Scientist: The target is a Fido domain-containing protein from Boletales.

Target sequence: MRTSKVQITDGSGALHYINAGCTRQTTQKSAVVRSHQYNLAFCPAERVDQQLDYICKMGRQYIARWRNPFATAAWLHVTFTRCHPFDDGNGRMARLLSSIPLLRDGYPPVCICPAARSGYYDSMNIAWEGDYQPLINCFVECIKTSLTDVEKIMA

Starting minibinder: NDDDDDDDSLSKSTLIKFALIYFLFELLRIYKESKNGKLSKSEVIKELIEIFKDIIMFKSFKKRFEKIQ

Computed backbone of the complex, before any changes:
């Protein structure tokens, strides 16, 4: 891991040292024991780099080999969120990574409709225990809703 | 070039391609919201900085793909 520190000043003058991709293993920041949105603890700081390497290795294989892009998206989303590897930006990165298999197959990026938000959190809790199907269904329904809103002139 | 079409493994150029498409969707969203008056000028700058931070974090994440193979 190179460039553990890169200084970037935004318009407010704030410094962004974590922009170099340092994980919580390097910064030693603990994640909360429970997310108020998820009922499970995140990966302990000392195991974050190993977990992230695993996600990268398996994610590359699954993106290449799984035929259901929603299953791949759900797996990437859940495992990255559970890892919580960075001090900030984990949600945005989870959405980016899970969007890759969808975009490859011609779908829009991951989205969670406001109406589906409660079901999304329930699905994440179930996925955290190994059953990804509710989250897969959640992604499918949100994308169908987005496509229906755009194409409602088609009858 | 490095497109592994015959190998069918996920290449880094394929990963970069779809990440760039994702970031283009984000830029289009910001442009649309700014055009529609939903974002002020300072809010646009903050959104662009967040995208820049995400690009830097993605570059570090991509490096882990390259390292692990």
């Amino acid at each position: 891991m190179r460039t553990s520190k890169v200084q970037i000043t935004d318009g407010s003058g704030a410094l962004h040292y974590i922009n170099a991709g340092c994980t919580r293993q390097t910064t030693q920041k603990s994640a909360v024991v429970r997310s108020h949105q998820y009922n499970l603890a995140f990966c302990p700081a000392e195991r974050v780099d190993q977990q992230l390497d695993y996600i990268c290795k398996m994610g590359r294989q699954y993106i290449a080999r799984w035929r259901n892009p929603f299953a791949t998206a759900a797996w990437l989303h859940v495992t990255f969120t559970r890892c919580h590897p960075f001090d900030d930006g984990n949600g945005r990165m989870a959405r980016l990574l899970s969007s890759i298999p969808l975009l490859r197959d011609g779908y829009p990026p991951v989205c969670i409709c406001p109406a589906a938000r409660s079901g999304y959190y329930d699905s994440m809790n179930i996925a955290w225990e190994g059953d990804y199907q509710p989250l897969i269904n959640c992604f499918v329904e949100c994308i169908k809703t987005s496509l229906t809103d755009v194409e409602k002139i088609m009858a | 070039n490095d497109d592994d079409d015959d190998d069918d493994s996920l290449s880094k150029s394929t990963l970069i391609k779809f990440a760039l498409i994702y970031f283009l969707f984000e830029l289009l969203r910001i442009y649309k919201e700014s055009k529609n008056g939903k974002l002020s000028k300072s809010e646009v700058i903050k959104e662009l900085i967040e995208i820049f931070k995400d690009i830097i974090m993605f570059k570090s994440f991509k490096k882990r793909f390259e390292k692990i193979q």

Colleague: Every structure and binding outcome here is a prediction from a modeled interface, not a measurement.

Scientist: What does alanine in place of the binder's Ile68 do? That loop residue rests against target Asp53 and Lys57.

Colleague: Predicted affinity increases, making this the incumbent, our best design so far. Ala68 touches target Cys56 and Lys57, and its backbone hydrogen-bonds to Arg60. A smaller side chain probably lets the loop settle closer.

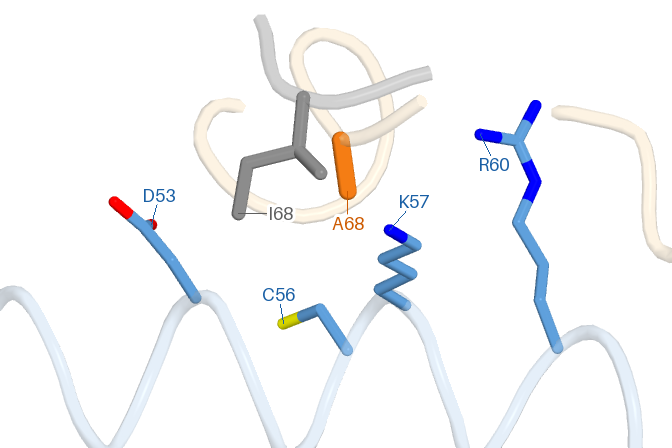
Alanine replaces Ile68 near target Asp53, Cys56, Lys57 and Arg60, with the old side chain gray, the new orange and target residues blue. Only one of the repeated predictions is pictured each time, with dashes for its possible hydrogen bonds; some don't hold up in repeat predictions, and the text doesn't count them.

Scientist: Next come methionine in place of Phe58, which meets target Leu96 from our second helix, and arginine in place of Gln69, which grazes target Lys57.

Colleague: Computed binding goes down. Met58 loses Leu96 and only brushes target Met93, while Arg69 lies near positive Lys57 and Arg60. Lost packing or charge repulsion could be responsible.

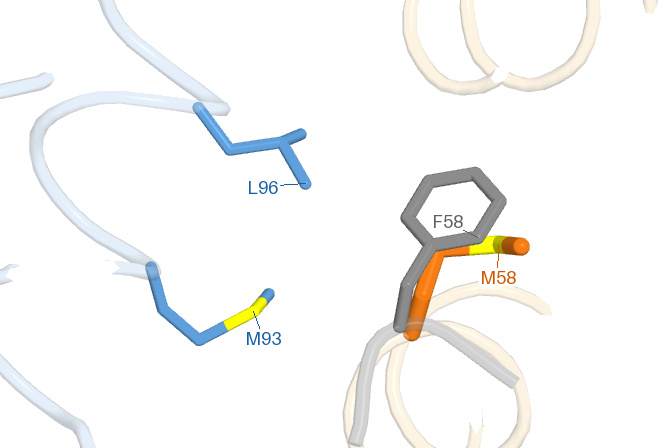
Methionine replaces Phe58 near target Met93 and Leu96.

Scientist: In our first helix, what about alanine in place of Leu15 and glutamine in place of Lys32? The originals skim target Ile100 and Ile153, respectively.

Colleague: That design is expected to be a weaker binder. Ala15 meets Ile100, but Gln32 has no lasting contact, and binder Ser60 loses its hydrogen bond to target Gly21. Neither mutation can be singled out.

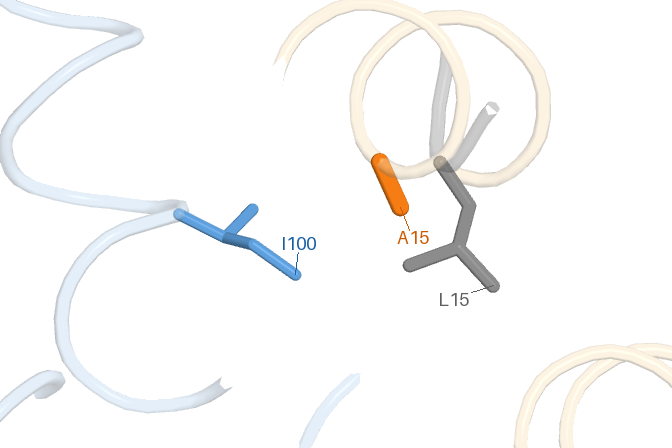
Alanine replaces Leu15 near target Ile100.

Scientist: And glutamine in place of Phe65, which lies against target Cys56 and Arg60?

Colleague: Predicted affinity decreases. Gln65 reaches both, but our Ala68 loses its hydrogen bond. A polar amide probably covers this patch less well than a ring.

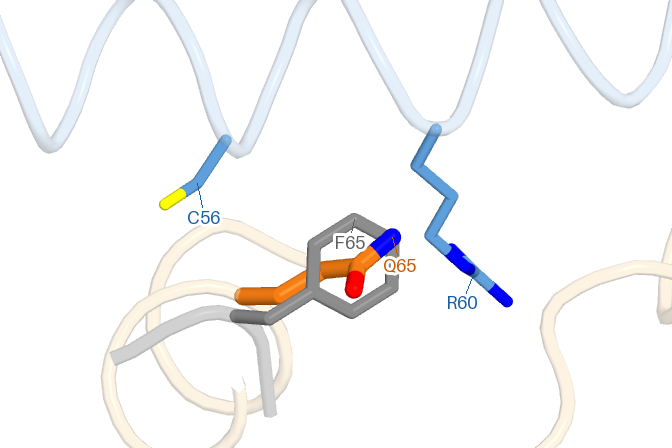
Glutamine replaces Phe65 near target Cys56 and Arg60.

Scientist: Threonine in place of that same Phe65?

Colleague: It is less likely to bind than the incumbent, by the model. Thr65 keeps only Arg60, and the Ala68 hydrogen bond goes again, suggesting that the ring also helps position the loop.

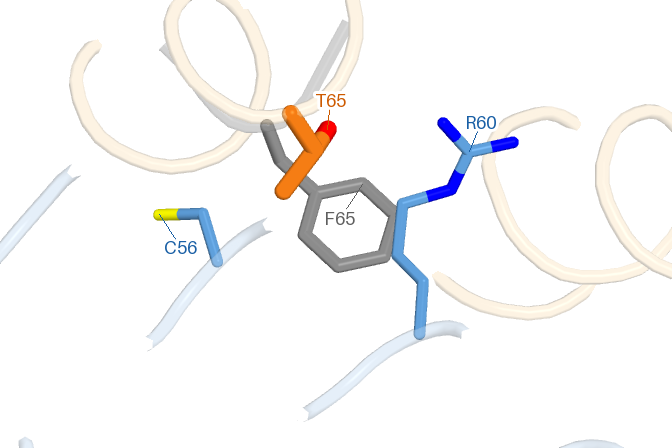
Threonine replaces Phe65 near target Cys56 and Arg60.

Scientist: Our Arg64 forms salt bridges with target Asp49 and Asp53 and touches Leu52 and Cys56. What about lysine in place of Arg64?

Colleague: Computed binding goes down. Lys64 retains just Leu52 and the Asp53 bridge. Arginine's broad charged tip seems better at spanning two aspartates.

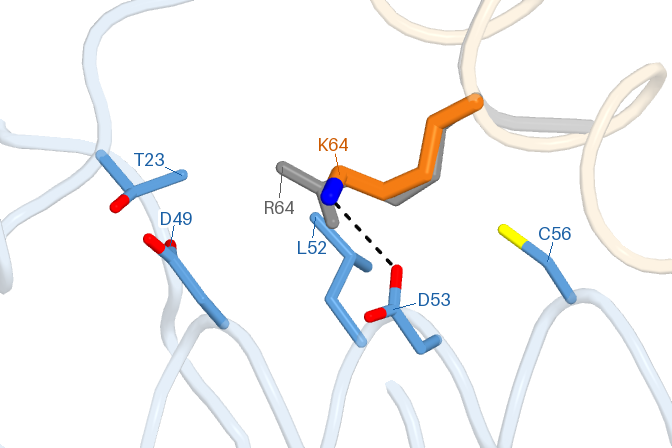
Lysine replaces Arg64 near target Asp49, Leu52, Asp53 and Cys56.

Scientist: This step has arginine in place of Tyr22, which contacts target Arg95, Leu96, Ser99 and Pro109, plus phenylalanine in place of Lys32, at the fringe of target Ile153.

Colleague: The result is expected to be a weaker binder. Phe32 nestles against Ile153, but Arg22 loses Ser99 and brings positive charge close to Arg95. Repulsion is plausible, though the paired mutations leave the cause open.

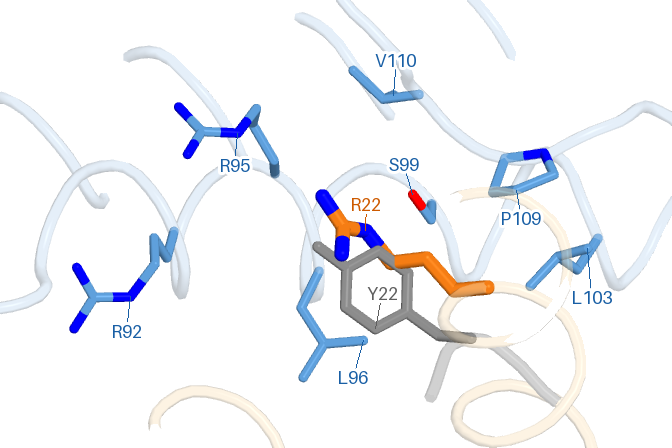
Arginine replaces Tyr22 near target Arg95, Leu96, Ser99 and Pro109.

Scientist: What about isoleucine in place of Asp6, early in our first helix, with no persistent target contact?

Colleague: Predicted affinity increases sharply, and this becomes the incumbent. Ile6 makes no lasting contact either, but binder Asp7 now forms a salt bridge with target Arg65, and binder Ser11 hydrogen-bonds to the Arg60 backbone. The effect looks indirect, perhaps through reseating this acidic stretch.

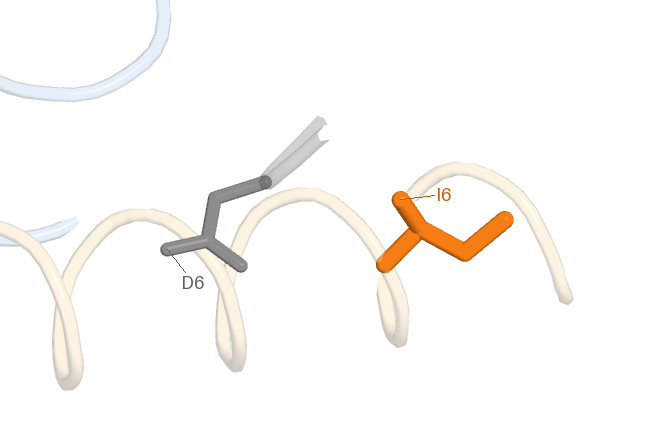
Isoleucine replaces Asp6, with the old binder overlaid on the new pose and no target residue close enough to draw.

Scientist: Our Asp54 forms a salt bridge with target Arg92. What happens with lysine in place of Asp54?

Colleague: Computed binding goes down steeply, and the model cannot place the binder reliably. Reversing the charge presumably turns attraction to Arg92 into repulsion.

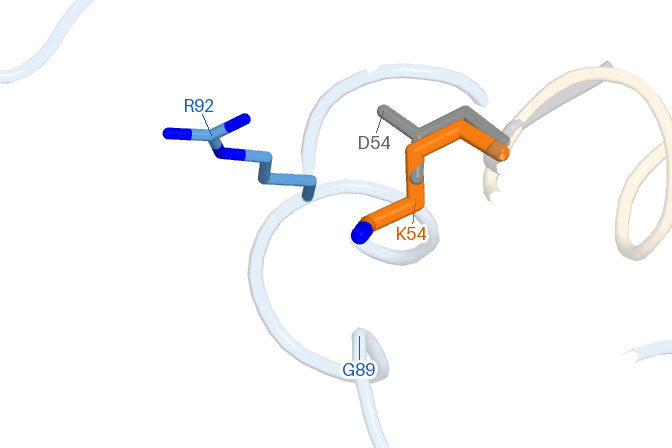
Lysine replaces Asp54 near target Gly89 and Arg92.

Scientist: And leucine in place of Phe23, which leans on target Leu96?

Colleague: It is far less likely to bind, by the model. Leu23 holds no target contact, and our Asp7 and Asp8 lose their bridges to target Arg65 and Arg60. Leucine may lack the reach to anchor the helix.

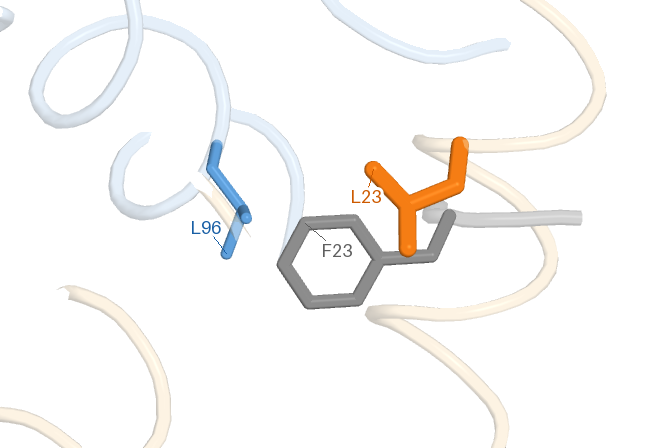
Leucine replaces Phe23 near target Leu96.

Scientist: Now take aspartate in place of both Glu50 and Glu66, in our second helix. They only brush target Arg92 and Arg60, respectively.

Colleague: This is expected to be a stronger binder, so both mutations enter the incumbent. Asp50 forms a salt bridge with Arg92, while Asp66 stays marginal. The shorter acid may aim its charge better, but neither mutation appears alone.

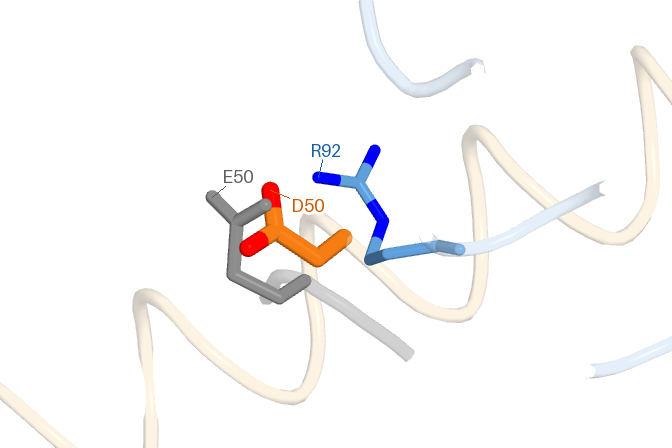
Aspartate replaces Glu50 near target Arg92.

Scientist: What about methionine in place of Phe18, which sits against target Ile100, Leu103 and Arg104?

Colleague: Predicted affinity is essentially unchanged, and the incumbent stays. Met18 keeps all these partners, so hydrophobic bulk may matter more here than aromaticity.

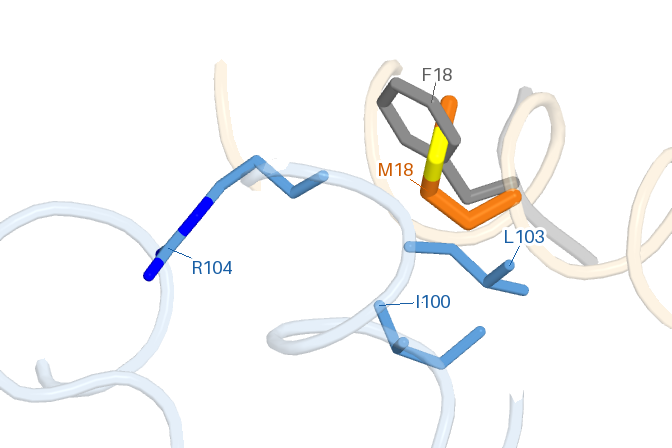
Methionine replaces Phe18 near target Ile100, Leu103 and Arg104.

Scientist: And histidine in place of Arg64, which bridges target Asp49 and Asp53?

Colleague: Computed binding goes down. His64 touches Asp49 and Leu52 and hydrogen-bonds to Asp53, but both salt bridges vanish. Shorter and mostly neutral, it apparently cannot match arginine either.

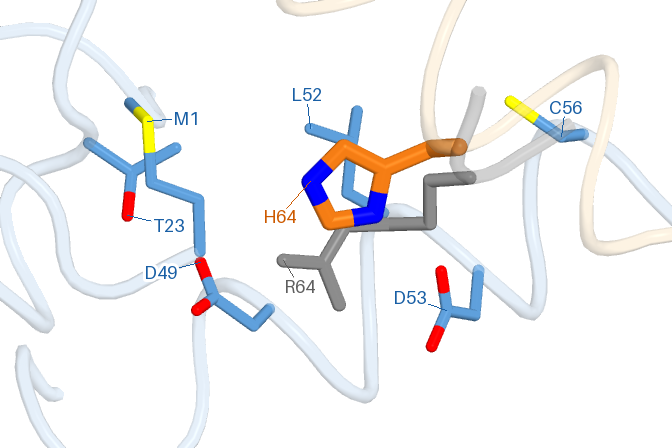
Histidine replaces Arg64 near target Asp49, Leu52, Asp53 and Cys56.

Scientist: Our Asp4 now has a salt bridge with target Arg65. What does tryptophan in place of Asp4 do?

Colleague: Predicted affinity decreases greatly. Trp4 finds no stable partner, and our Asp7 also loses Arg65. The two acids may hold this end of the helix together.

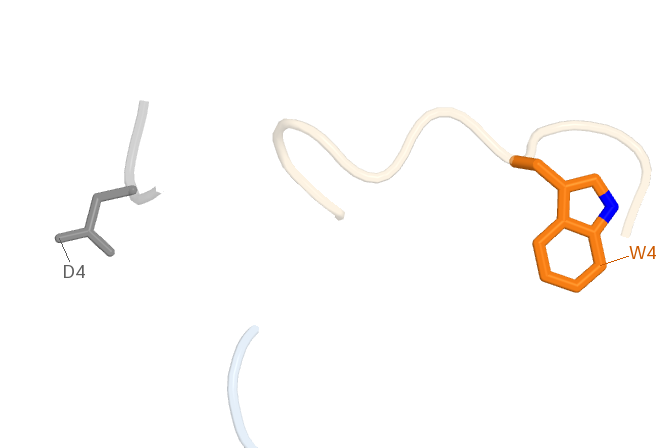
Tryptophan replaces Asp4, with the old binder overlaid on the new pose and no target residue close enough to draw.

Scientist: What about asparagine in place of Phe65, which now covers target Cys56, Gly59, Arg60 and Ile63?

Colleague: That is expected to be a much weaker binder. Asn65 keeps only Cys56, and our bridges to target Arg65 disappear. Like glutamine and threonine, it is probably too small and polar for this surface.

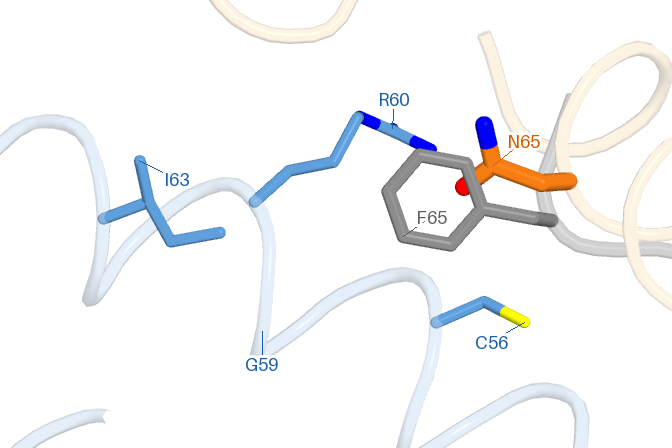
Asparagine replaces Phe65 near target Cys56, Gly59, Arg60 and Ile63.

Scientist: And tyrosine in place of Lys53, which touches target Ile18 and forms a salt bridge with Asp88?

Colleague: Computed binding holds about level, so the incumbent remains. Tyr53 lies against target Ala20 and Asp88 and hydrogen-bonds to the latter's backbone, perhaps offsetting the lost bridge.

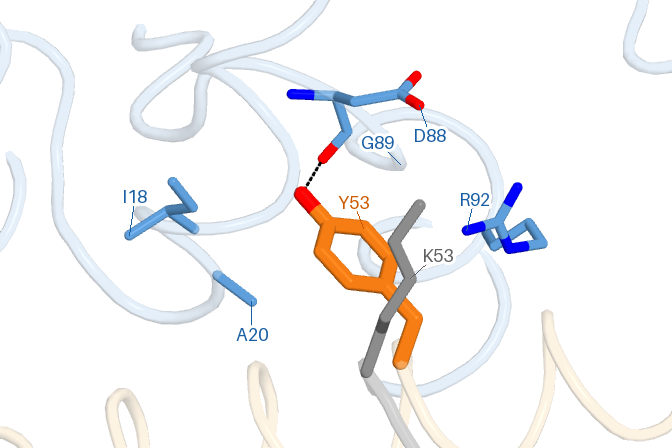
Tyrosine replaces Lys53 near target Ile18, Ala20 and Asp88.

Scientist: What about phenylalanine in place of Tyr22, currently against target Arg95, Leu96, Ser99, Leu103 and Pro109?

Colleague: By the model, it is much less likely to bind. Phe22 loses Ser99 and Leu103, and our distant bridges to target Arg65 go too. The hydroxyl may help seat the ring, though the contacts don't fully explain so large a drop.

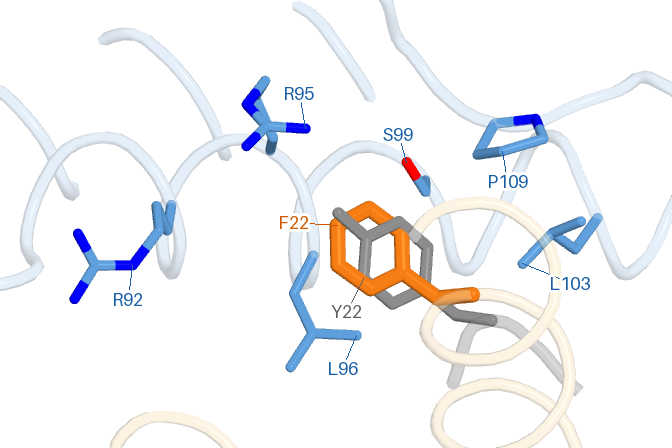
Phenylalanine replaces Tyr22 near target Arg95, Leu96, Ser99, Leu103 and Pro109.

Scientist: Which design comes out best overall?

Colleague: The one carrying Ile6, Asp50, Asp66 and Ala68. Its modeled interface is confident, and its predicted affinity is far above the starting design's.

Final sequence: NDDDDIDDSLSKSTLIKFALIYFLFELLRIYKESKNGKLSKSEVIKELIDIFKDIIMFKSFKKRFDKAQ

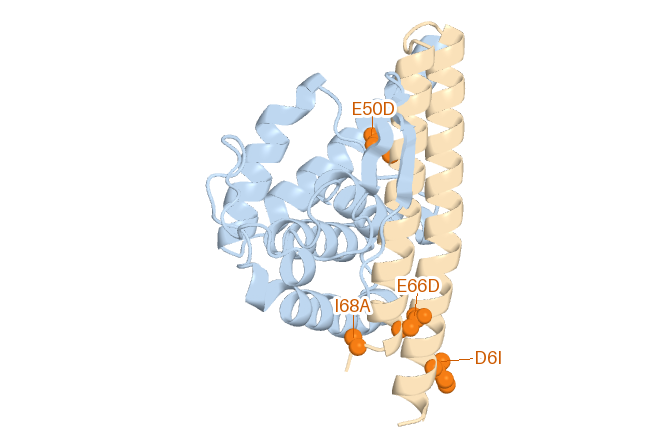
The final complex shows the target in pale blue, the binder in pale orange and side chains that differ from the start as orange spheres.

Scientist: So what does this target want from a binder?

Colleague: The predictions favor large hydrophobic side chains on two patches. Binder Phe18, Tyr22 and Phe23 cover the area around target Leu96, Ile100 and Leu103, while binder Phe61 and Phe65 surround target Cys56. They also favor matched charges: binder Asp4 and Asp7 at target Arg65, binder Asp50 and Asp54 at target Arg92, and binder Arg64 between target Asp49 and Asp53.

Small alanine suits binder position 68, and isoleucine at 6 seems to help indirectly. Methionine at 18 and tyrosine at 53 are tolerated. The predictions argue against positive charge facing target Arg92, losing the acid at binder position 4, replacing Arg64, trimming Tyr22 or Phe23, and putting a smaller polar residue in place of Phe65.